An isoleucine near the start of a helix stands at the centre of this site on a bacterial thioredoxin, with a valine from another helix nearby and charged side chains around the two. The binder is a 67-residue minibinder, and each variant is made from the best design so far, the incumbent. All structures and binding outcomes here are computed, not measured, and may be mistaken.

Target sequence: MIAICLNCNRLNNIPKNKLKNKPNCGNCKNPIYSGQPINVSGIQLTRAIEKTDELLVVDFWATWCGPCKTFAPTFKQVTTQLEPKARFIKIETEKEQVISTKHNIRSIPTLAIFKDGKEIERISGSLSAPDFINWVNQYT

Starting binder: DELERRMRRAGFSERDIEFFRNEYPELYEYMRERPGLRFEDLPEEKRREIERERLSEILYIFRDLNQ

This is the structural model for those sequences.
Amino acid sequence: MIAICLNCNRLNNIPKNKLKNKPNCGNCKNPIYSGQPINVSGIQLTRAIEKTDELLVVDFWATWCGPCKTFAPTFKQVTTQLEPKARFIKIETEKEQVISTKHNIRSIPTLAIFKDGKEIERISGSLSAPDFINWVNQYT
Amino acid sequence: DELERRMRRAGFSERDIEFFRNEYPELYEYMRERPGLRFEDLPEEKRREIERERLSEILYIFRDLNQ
Repeated sequence: MIAICLNCNRLNNIPKNKLKNKPNCGNCKNPIYSGQPINVSGIQLTRAIEKTDELLVVDFWATWCGPCKTFAPTFKQVTTQLEPKARFIKIETEKEQVISTKHNIRSIPTLAIFKDGKEIERISGSLSAPDFINWVNQYT
Repeated sequence: DELERRMRRAGFSERDIEFFRNEYPELYEYMRERPGLRFEDLPEEKRREIERERLSEILYIFRDLNQ
């Protein structure tokens, strides 16, 4: 499994049978999986999509979006429950305008799943925790 | 500097500018030293770097020049 370190942006080759062993980045020594969703920059997201083998779940959101903020605890809960089977990333659309435009984000919240360099599904809106878990697990 | 102003106009965050500057320093400096550079003026090696790193959002810098 090729995974990105979101602290230093280095790519790490992690054997699949060692993903549950709380692997650290070989460069900066920080944990690869924090158990928390992380806001990233647009270029960080592109590196994660294009250069890794990870199943990526992305929450596109904004501070002015009430439904986005209502969903945030659910996104965090599911992150804690499903890592390292999937990786949970946030994009604040007001700050990351290029990547939001590149991915045609026209409403928020938008949840998108990426694998193998491709977007495989997206949802406009949010999901309950059980529905979100079931949705992500279709691809784990 | 002029490259970073172009990146801001295109909608890149300060985090993206810092990421680009720190992670692709040779491409960054090449572009910074050549104000008005067009995509077709990039040497093949630099175009290959963009493709290899799959940095398609960098192409948004050049979109402002085409408008």

In the starting model, binder D16, F19 and E57 surround that isoleucine, target I43, while binder F12 and Y60 rest against the valine, target V98. Binder E23, R54 and E57 form salt bridges with target R47, E50 and K102, respectively.

## Variant 1: position 60

With Y60->R, the binder is predicted to bind much more weakly. The tyrosine, in the binder's fifth helix, lies against target V98 and K102, whereas the arginine variant has no reliable placement. Trading an aromatic ring for a positive charge beside a lysine plausibly both costs packing and adds repulsion.

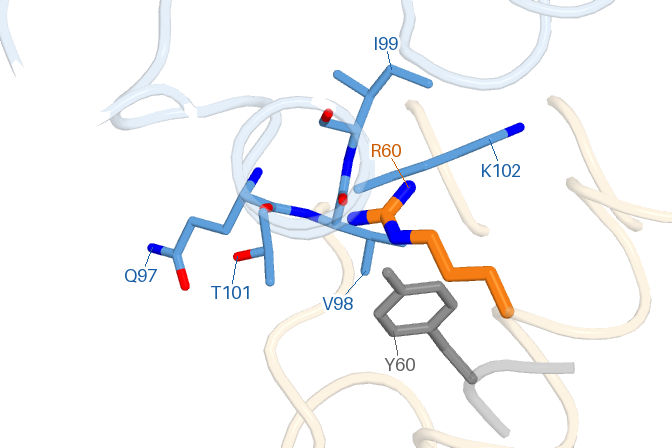
Y60->R laid onto the incumbent's pose near target V98 and K102, with the old side chain gray, the new one orange and target residues blue. The close-ups each come from a single predicted structure, whose polar contacts are dashed; the text follows the consensus of the predictions, so the two can differ.

## Variant 2: positions 12, 16 and 60

Together, F12->D, D16->N and Y60->R give a design predicted to bind far more weakly, with no dependable pose. They remove both rings from target V98 and neutralize the aspartate that hydrogen-bonds to target S41 and the backbone of G42 and I43. Since Y60->R is damaging alone, the cost of the other edits is unknown.

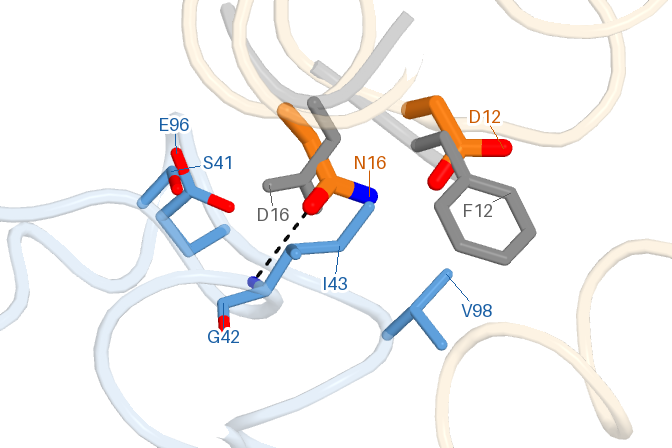
D16->N and F12->D beside target S41, G42, I43, E96 and V98.

## Variant 3: position 16

D16->Q alone greatly weakens predicted binding. The aspartate, in the binder's second helix, meets target G42 and I43 at the start of a helix, where free backbone NH groups generally welcome a negative charge. Glutamine is neutral and longer, so it probably fits this spot poorly, although its own contacts are uncertain.

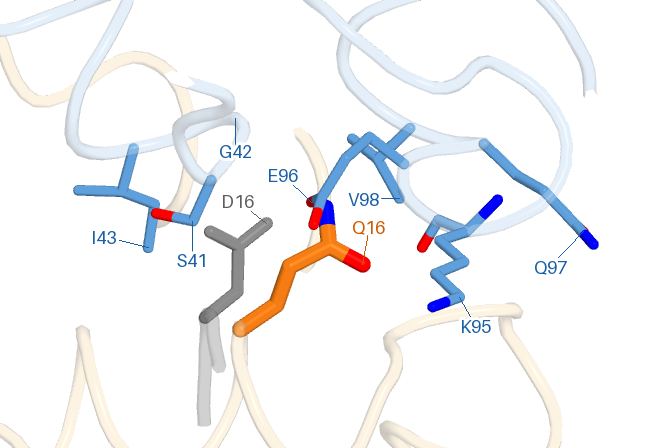
D16->Q laid onto the incumbent's pose, near target S41, G42, I43 and E96.

## Variant 4: position 60

The Y60->S variant is predicted to bind much more weakly and cannot be placed with confidence. Serine is too small to cover target V98 and K102 as the ring does. Because it adds no charge, the result suggests that losing the tyrosine is costly in itself.

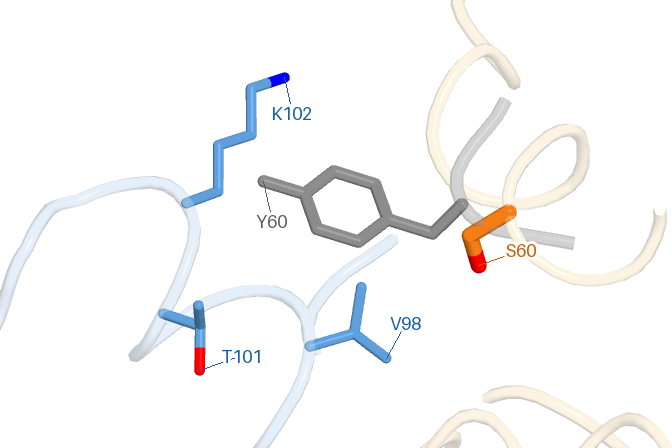
Y60->S with target V98, T101 and K102.

## Variant 5: position 57

After E57->D, the design is expected to bind more weakly. The glutamate, in the fifth helix, touches target I43, hydrogen-bonds to T46 and pairs with K102. Aspartate keeps the charge but is one methylene shorter and may not span these partners, though no trustworthy pose confirms this.

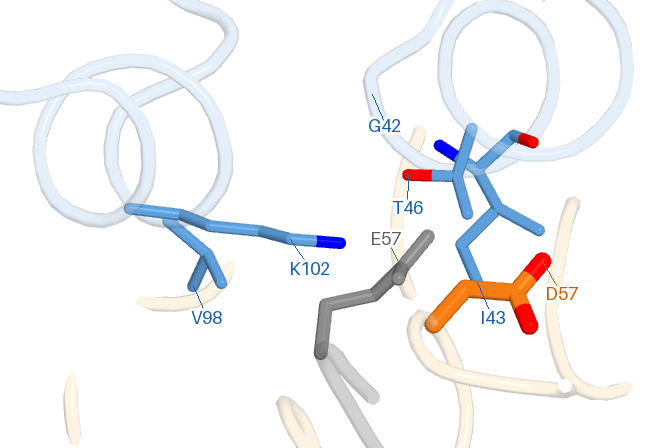
E57->D laid onto the incumbent's pose, among target I43, T46 and K102.

## Variant 6: positions 10, 16 and 60

Predicted binding falls steeply with A10->M, D16->Y and Y60->D. The alanine, in the binder's first helix, only grazes target V98. The other edits put a bulky ring where aspartate meets the target backbone and a charge where tyrosine covers V98. Either could explain the loss, but the pose is unresolved and the effects are inseparable.

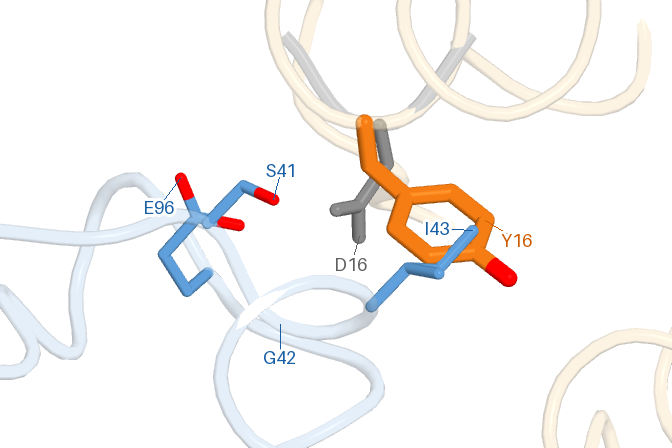
D16->Y laid onto the incumbent's pose, beside target S41, G42, I43 and E96.

## Variant 7: position 53

E53->Y yields a binder predicted to bind far more weakly. The glutamate, in the fourth helix, makes only marginal contact with target K51, and the tyrosine variant has no settled pose. Lost attraction to the lysine may contribute, but the contacts do not explain so large an effect.

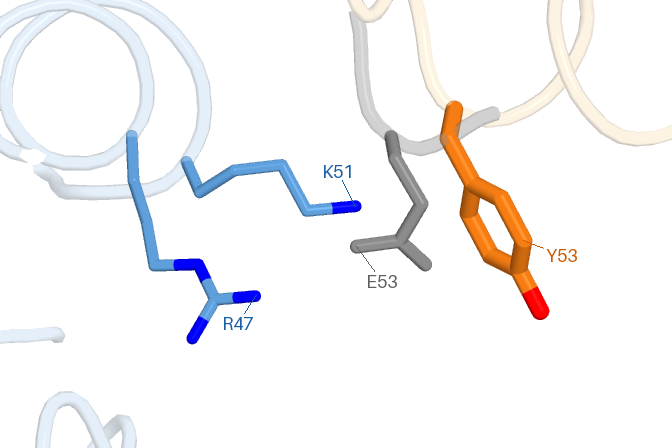
E53->Y laid onto the incumbent's pose, near target R47 and K51.

## Variant 8: position 56

With S56->E, the design is predicted to bind more tightly and becomes the incumbent. The serine, in the fifth helix, hydrogen-bonds to target K102, while the glutamate has no lasting partner. The gains appear elsewhere: binder F12 and L55 now lie against target I43, and binder E53 forms a salt bridge with target K51. The benefit therefore seems indirect, perhaps a shift in how the binder sits.

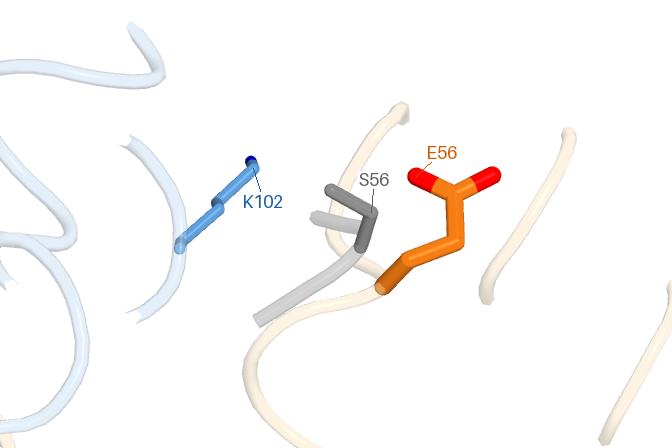
S56->E with target K102.

## Variant 9: positions 54, 57 and 60

R54->N, E57->D and Y60->L leave predicted binding about the same and are not carried forward. Binder N54 still touches target E50 but lacks the salt bridge. Binder D57 keeps the bridge to target K102 while leaving I43 and T46 for V98, and binder L60 reaches only V98. The contacts gained with S56->E also disappear. Why these losses cost so little is unclear.

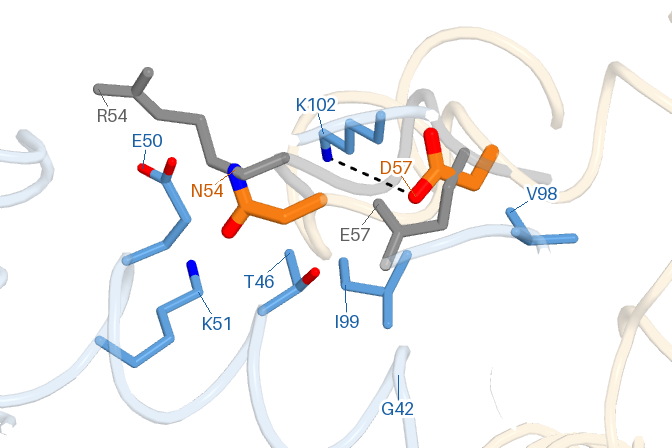
E57->D and R54->N among target T46, E50, V98 and K102.

## Variant 10: positions 15, 41 and 54

The variant carrying R15->Q, D41->E and R54->G is predicted to bind more tightly, and all three edits pass into the incumbent. Binder R15 hydrogen-bonds to target N39 and Q44 and touches V40, whereas the glutamine merely brushes target S41 and E96. Binder position 41, in a loop, has no stable contact in either form.

In another loop, binder G54 gives up the salt bridge to target E50 and makes a backbone hydrogen bond to target K102. Glycine's flexibility may permit this, but no single edit can be credited.

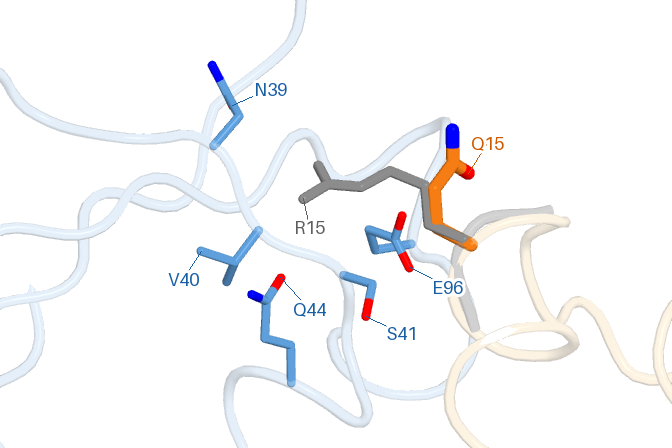
R15->Q near target N39, V40, S41, Q44 and E96.

## Variant 11: positions 53, 56 and 60

Combining E53->Y, E56->L and Y60->S produces a design expected to bind much more weakly, with its placement uncertain. The edits remove a salt bridge to target K51, a glutamate that had helped, and the ring that now covers target V98, T101 and K102. Both E53->Y and Y60->S are harmful alone in the starting design, so either may be enough here.

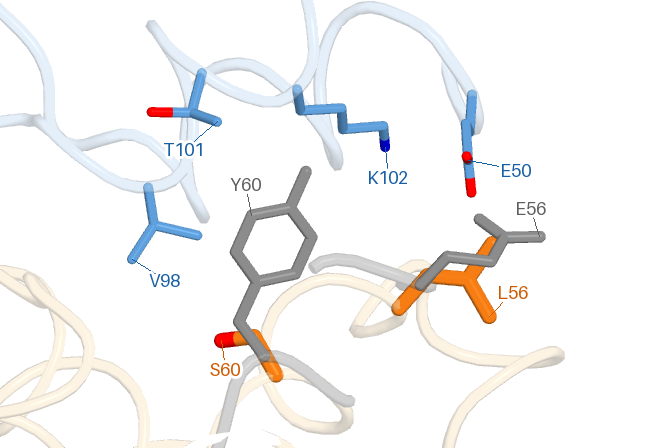
Y60->S and E56->L with target E50, V98, T101 and K102.

## Variant 12: position 60

Given Y60->L alone, the binder is predicted to bind more weakly. Leucine retains contact with target V98 but loses T101 and K102, including the hydrogen bond to the K102 backbone. Other contacts rearrange, with binder L55 leaving target I43. Leucine fares less badly than arginine or serine did, and is tolerated in variant 9, which suggests that nonpolar bulk does part of the tyrosine's work.

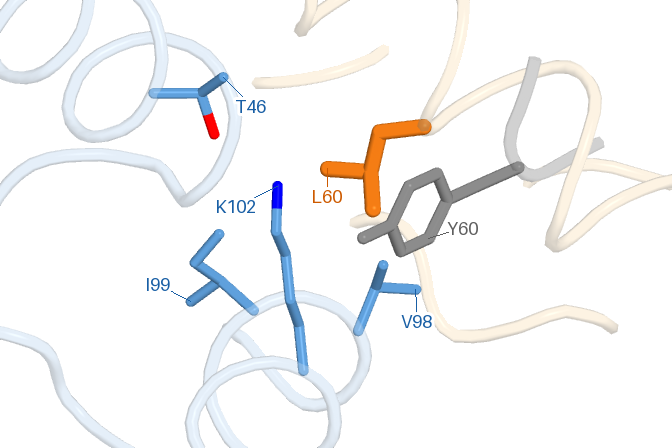
Y60->L, with the old binder laid onto the new pose, near target V98, I99 and K102.

## Variant 13: position 16

D16->T makes predicted binding far weaker and leaves the pose in doubt. Threonine can form hydrogen bonds, but a neutral hydroxyl on a branched side chain probably cannot reproduce the carboxylate's hold on target S41, G42 and I43.

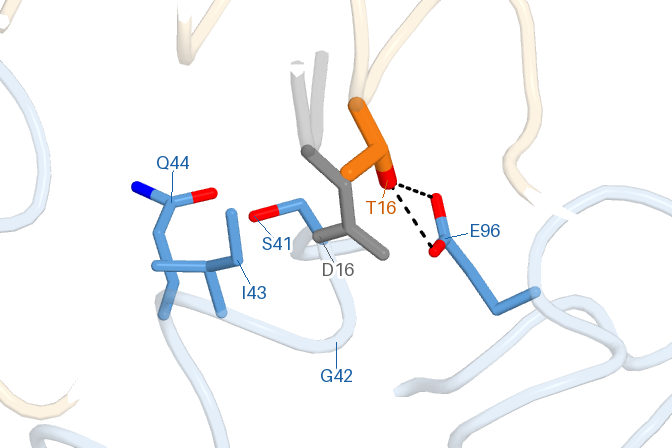
D16->T beside target S41, G42, I43, Q44 and E96.

## Variant 14: position 64

The D64->A variant is predicted to bind more tightly and takes over as the incumbent. The aspartate, in the fifth helix, has no persistent target contact, while alanine settles against target V98. A methyl group plausibly suits this nonpolar surface better than a charge does. Elsewhere, binder E53 gains a backbone hydrogen bond to target K51, binder E56 meets target E50 despite their like charges, and binder F12 leaves target I43.

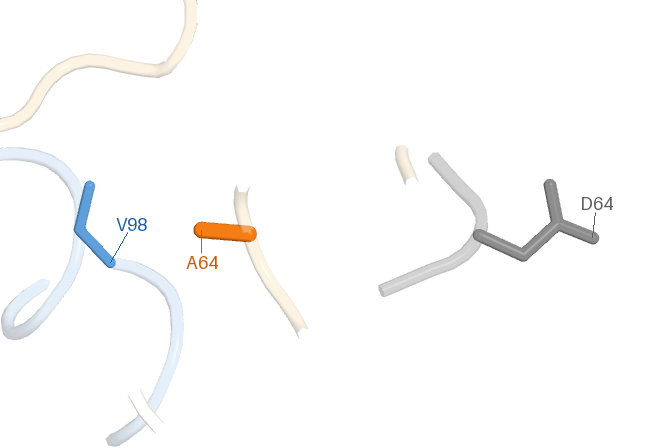
D64->A beside target V98, with the old binder laid onto the new pose.

## Variant 15: positions 56, 57 and 64

Much weaker binding is predicted for E56->D, E57->H and A64->L, and no reliable pose emerges. In the incumbent, binder E57 now bridges to target R47 and K51, which a mostly neutral histidine would do poorly. Leucine may also crowd target V98, and the shorter aspartate may sit differently by target E50. The share of each edit is unknown.

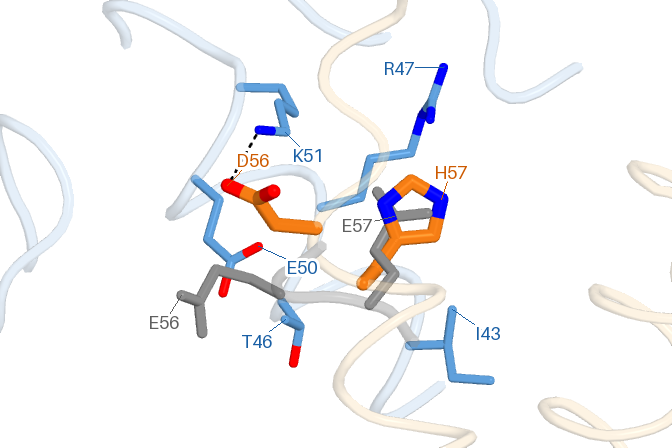
E57->H and E56->D among target I43, T46, R47, E50 and K51.

## Variant 16: position 16

With D16->H, the design is expected to bind far more weakly, and its contacts cannot be assigned. The edit removes a negative charge near target E96, but any relief seems outweighed by losing the aspartate's hydrogen bonds to target S41, G42 and I43, as with glutamine and threonine.

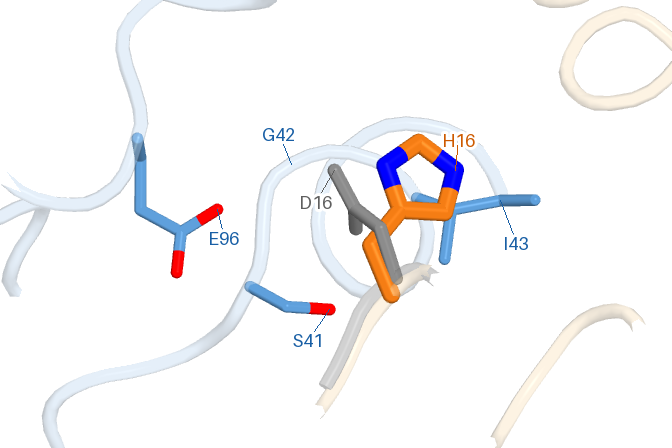
D16->H laid onto the incumbent's pose, near target S41, G42, I43 and E96.

## Variant 17: positions 11, 12 and 16

G11->N, F12->L and D16->M together are predicted to make the binder bind much more weakly, with no convincing pose. The first two alter a loop in which glycine skims target K95, Q97 and V98 and phenylalanine rests on V98. Methionine cannot replace the aspartate's hydrogen bonds, which may be explanation enough, although the loop edits could contribute.

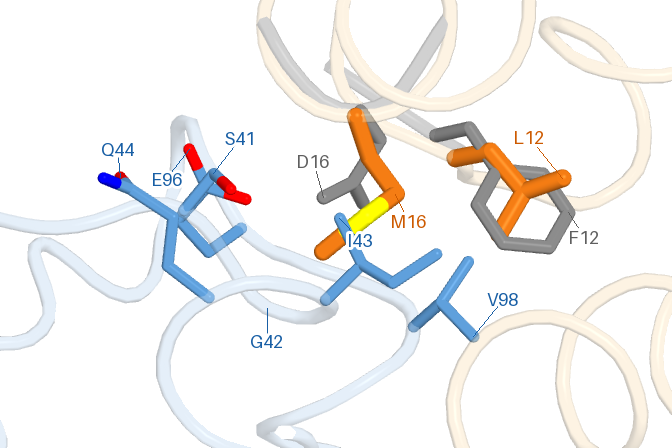
D16->M and F12->L laid onto the incumbent's pose, near target S41, G42, I43 and V98.

## Variant 18: position 19

The F19->L variant is predicted to bind about as tightly as the incumbent, which stays. The ring, in the second helix, touches target N9, I43, Q44 and R47, while leucine keeps only I43. New contacts, such as binder Q15 with target S41 and binder D16 with target G42, may offset the losses.

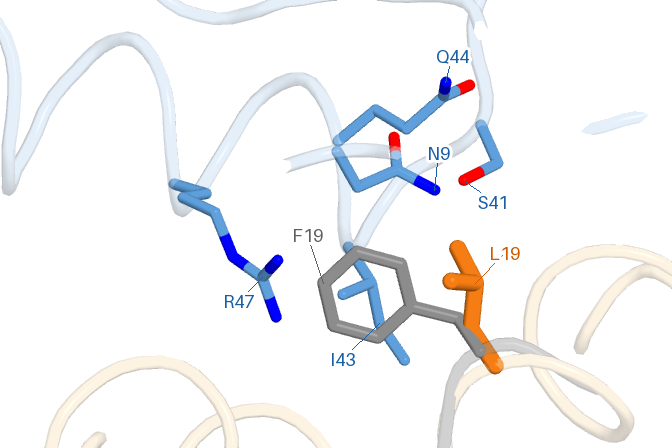
F19->L among target N9, S41, I43, Q44 and R47.

## The resulting design and its site

The best design overall is variant 14, which carries R15->Q, D41->E, R54->G, S56->E and D64->A. It is predicted to bind far more tightly than the starting binder, with a confidently modelled interface.

Final binder: DELERRMRRAGFSEQDIEFFRNEYPELYEYMRERPGLRFEELPEEKRREIEREGLEEILYIFRALNQ

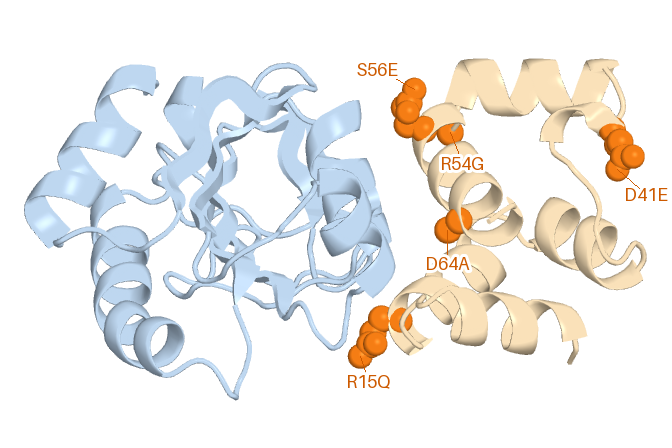
The whole final complex, with the target pale blue, the binder pale orange and side chains that differ from the start as orange spheres.

The predictions favor an aspartate at binder position 16, hydrogen-bonded to target S41 and the backbone of G42 and I43; every variant lacking it is predicted to bind far more weakly. They also favor tyrosine at binder position 60, which in the final model lies against target G42, I43, V98, I99 and K102 and hydrogen-bonds to the I99 backbone. Leucine is a partial substitute there, while small polar or charged side chains are best avoided.

Around these anchors, the models favor nonpolar cover for target V98, from binder F12 and an alanine rather than aspartate at 64, and for target I43, from binder I61 and either phenylalanine or leucine at 19. Binder glutamates at 23, 53 and 57 face the target's basic R10, R47 and K51. Tyrosine at 53 is disfavored, as is aspartate alone at 57, while glutamate is preferred to serine at 56, apparently for its effect on neighbouring contacts.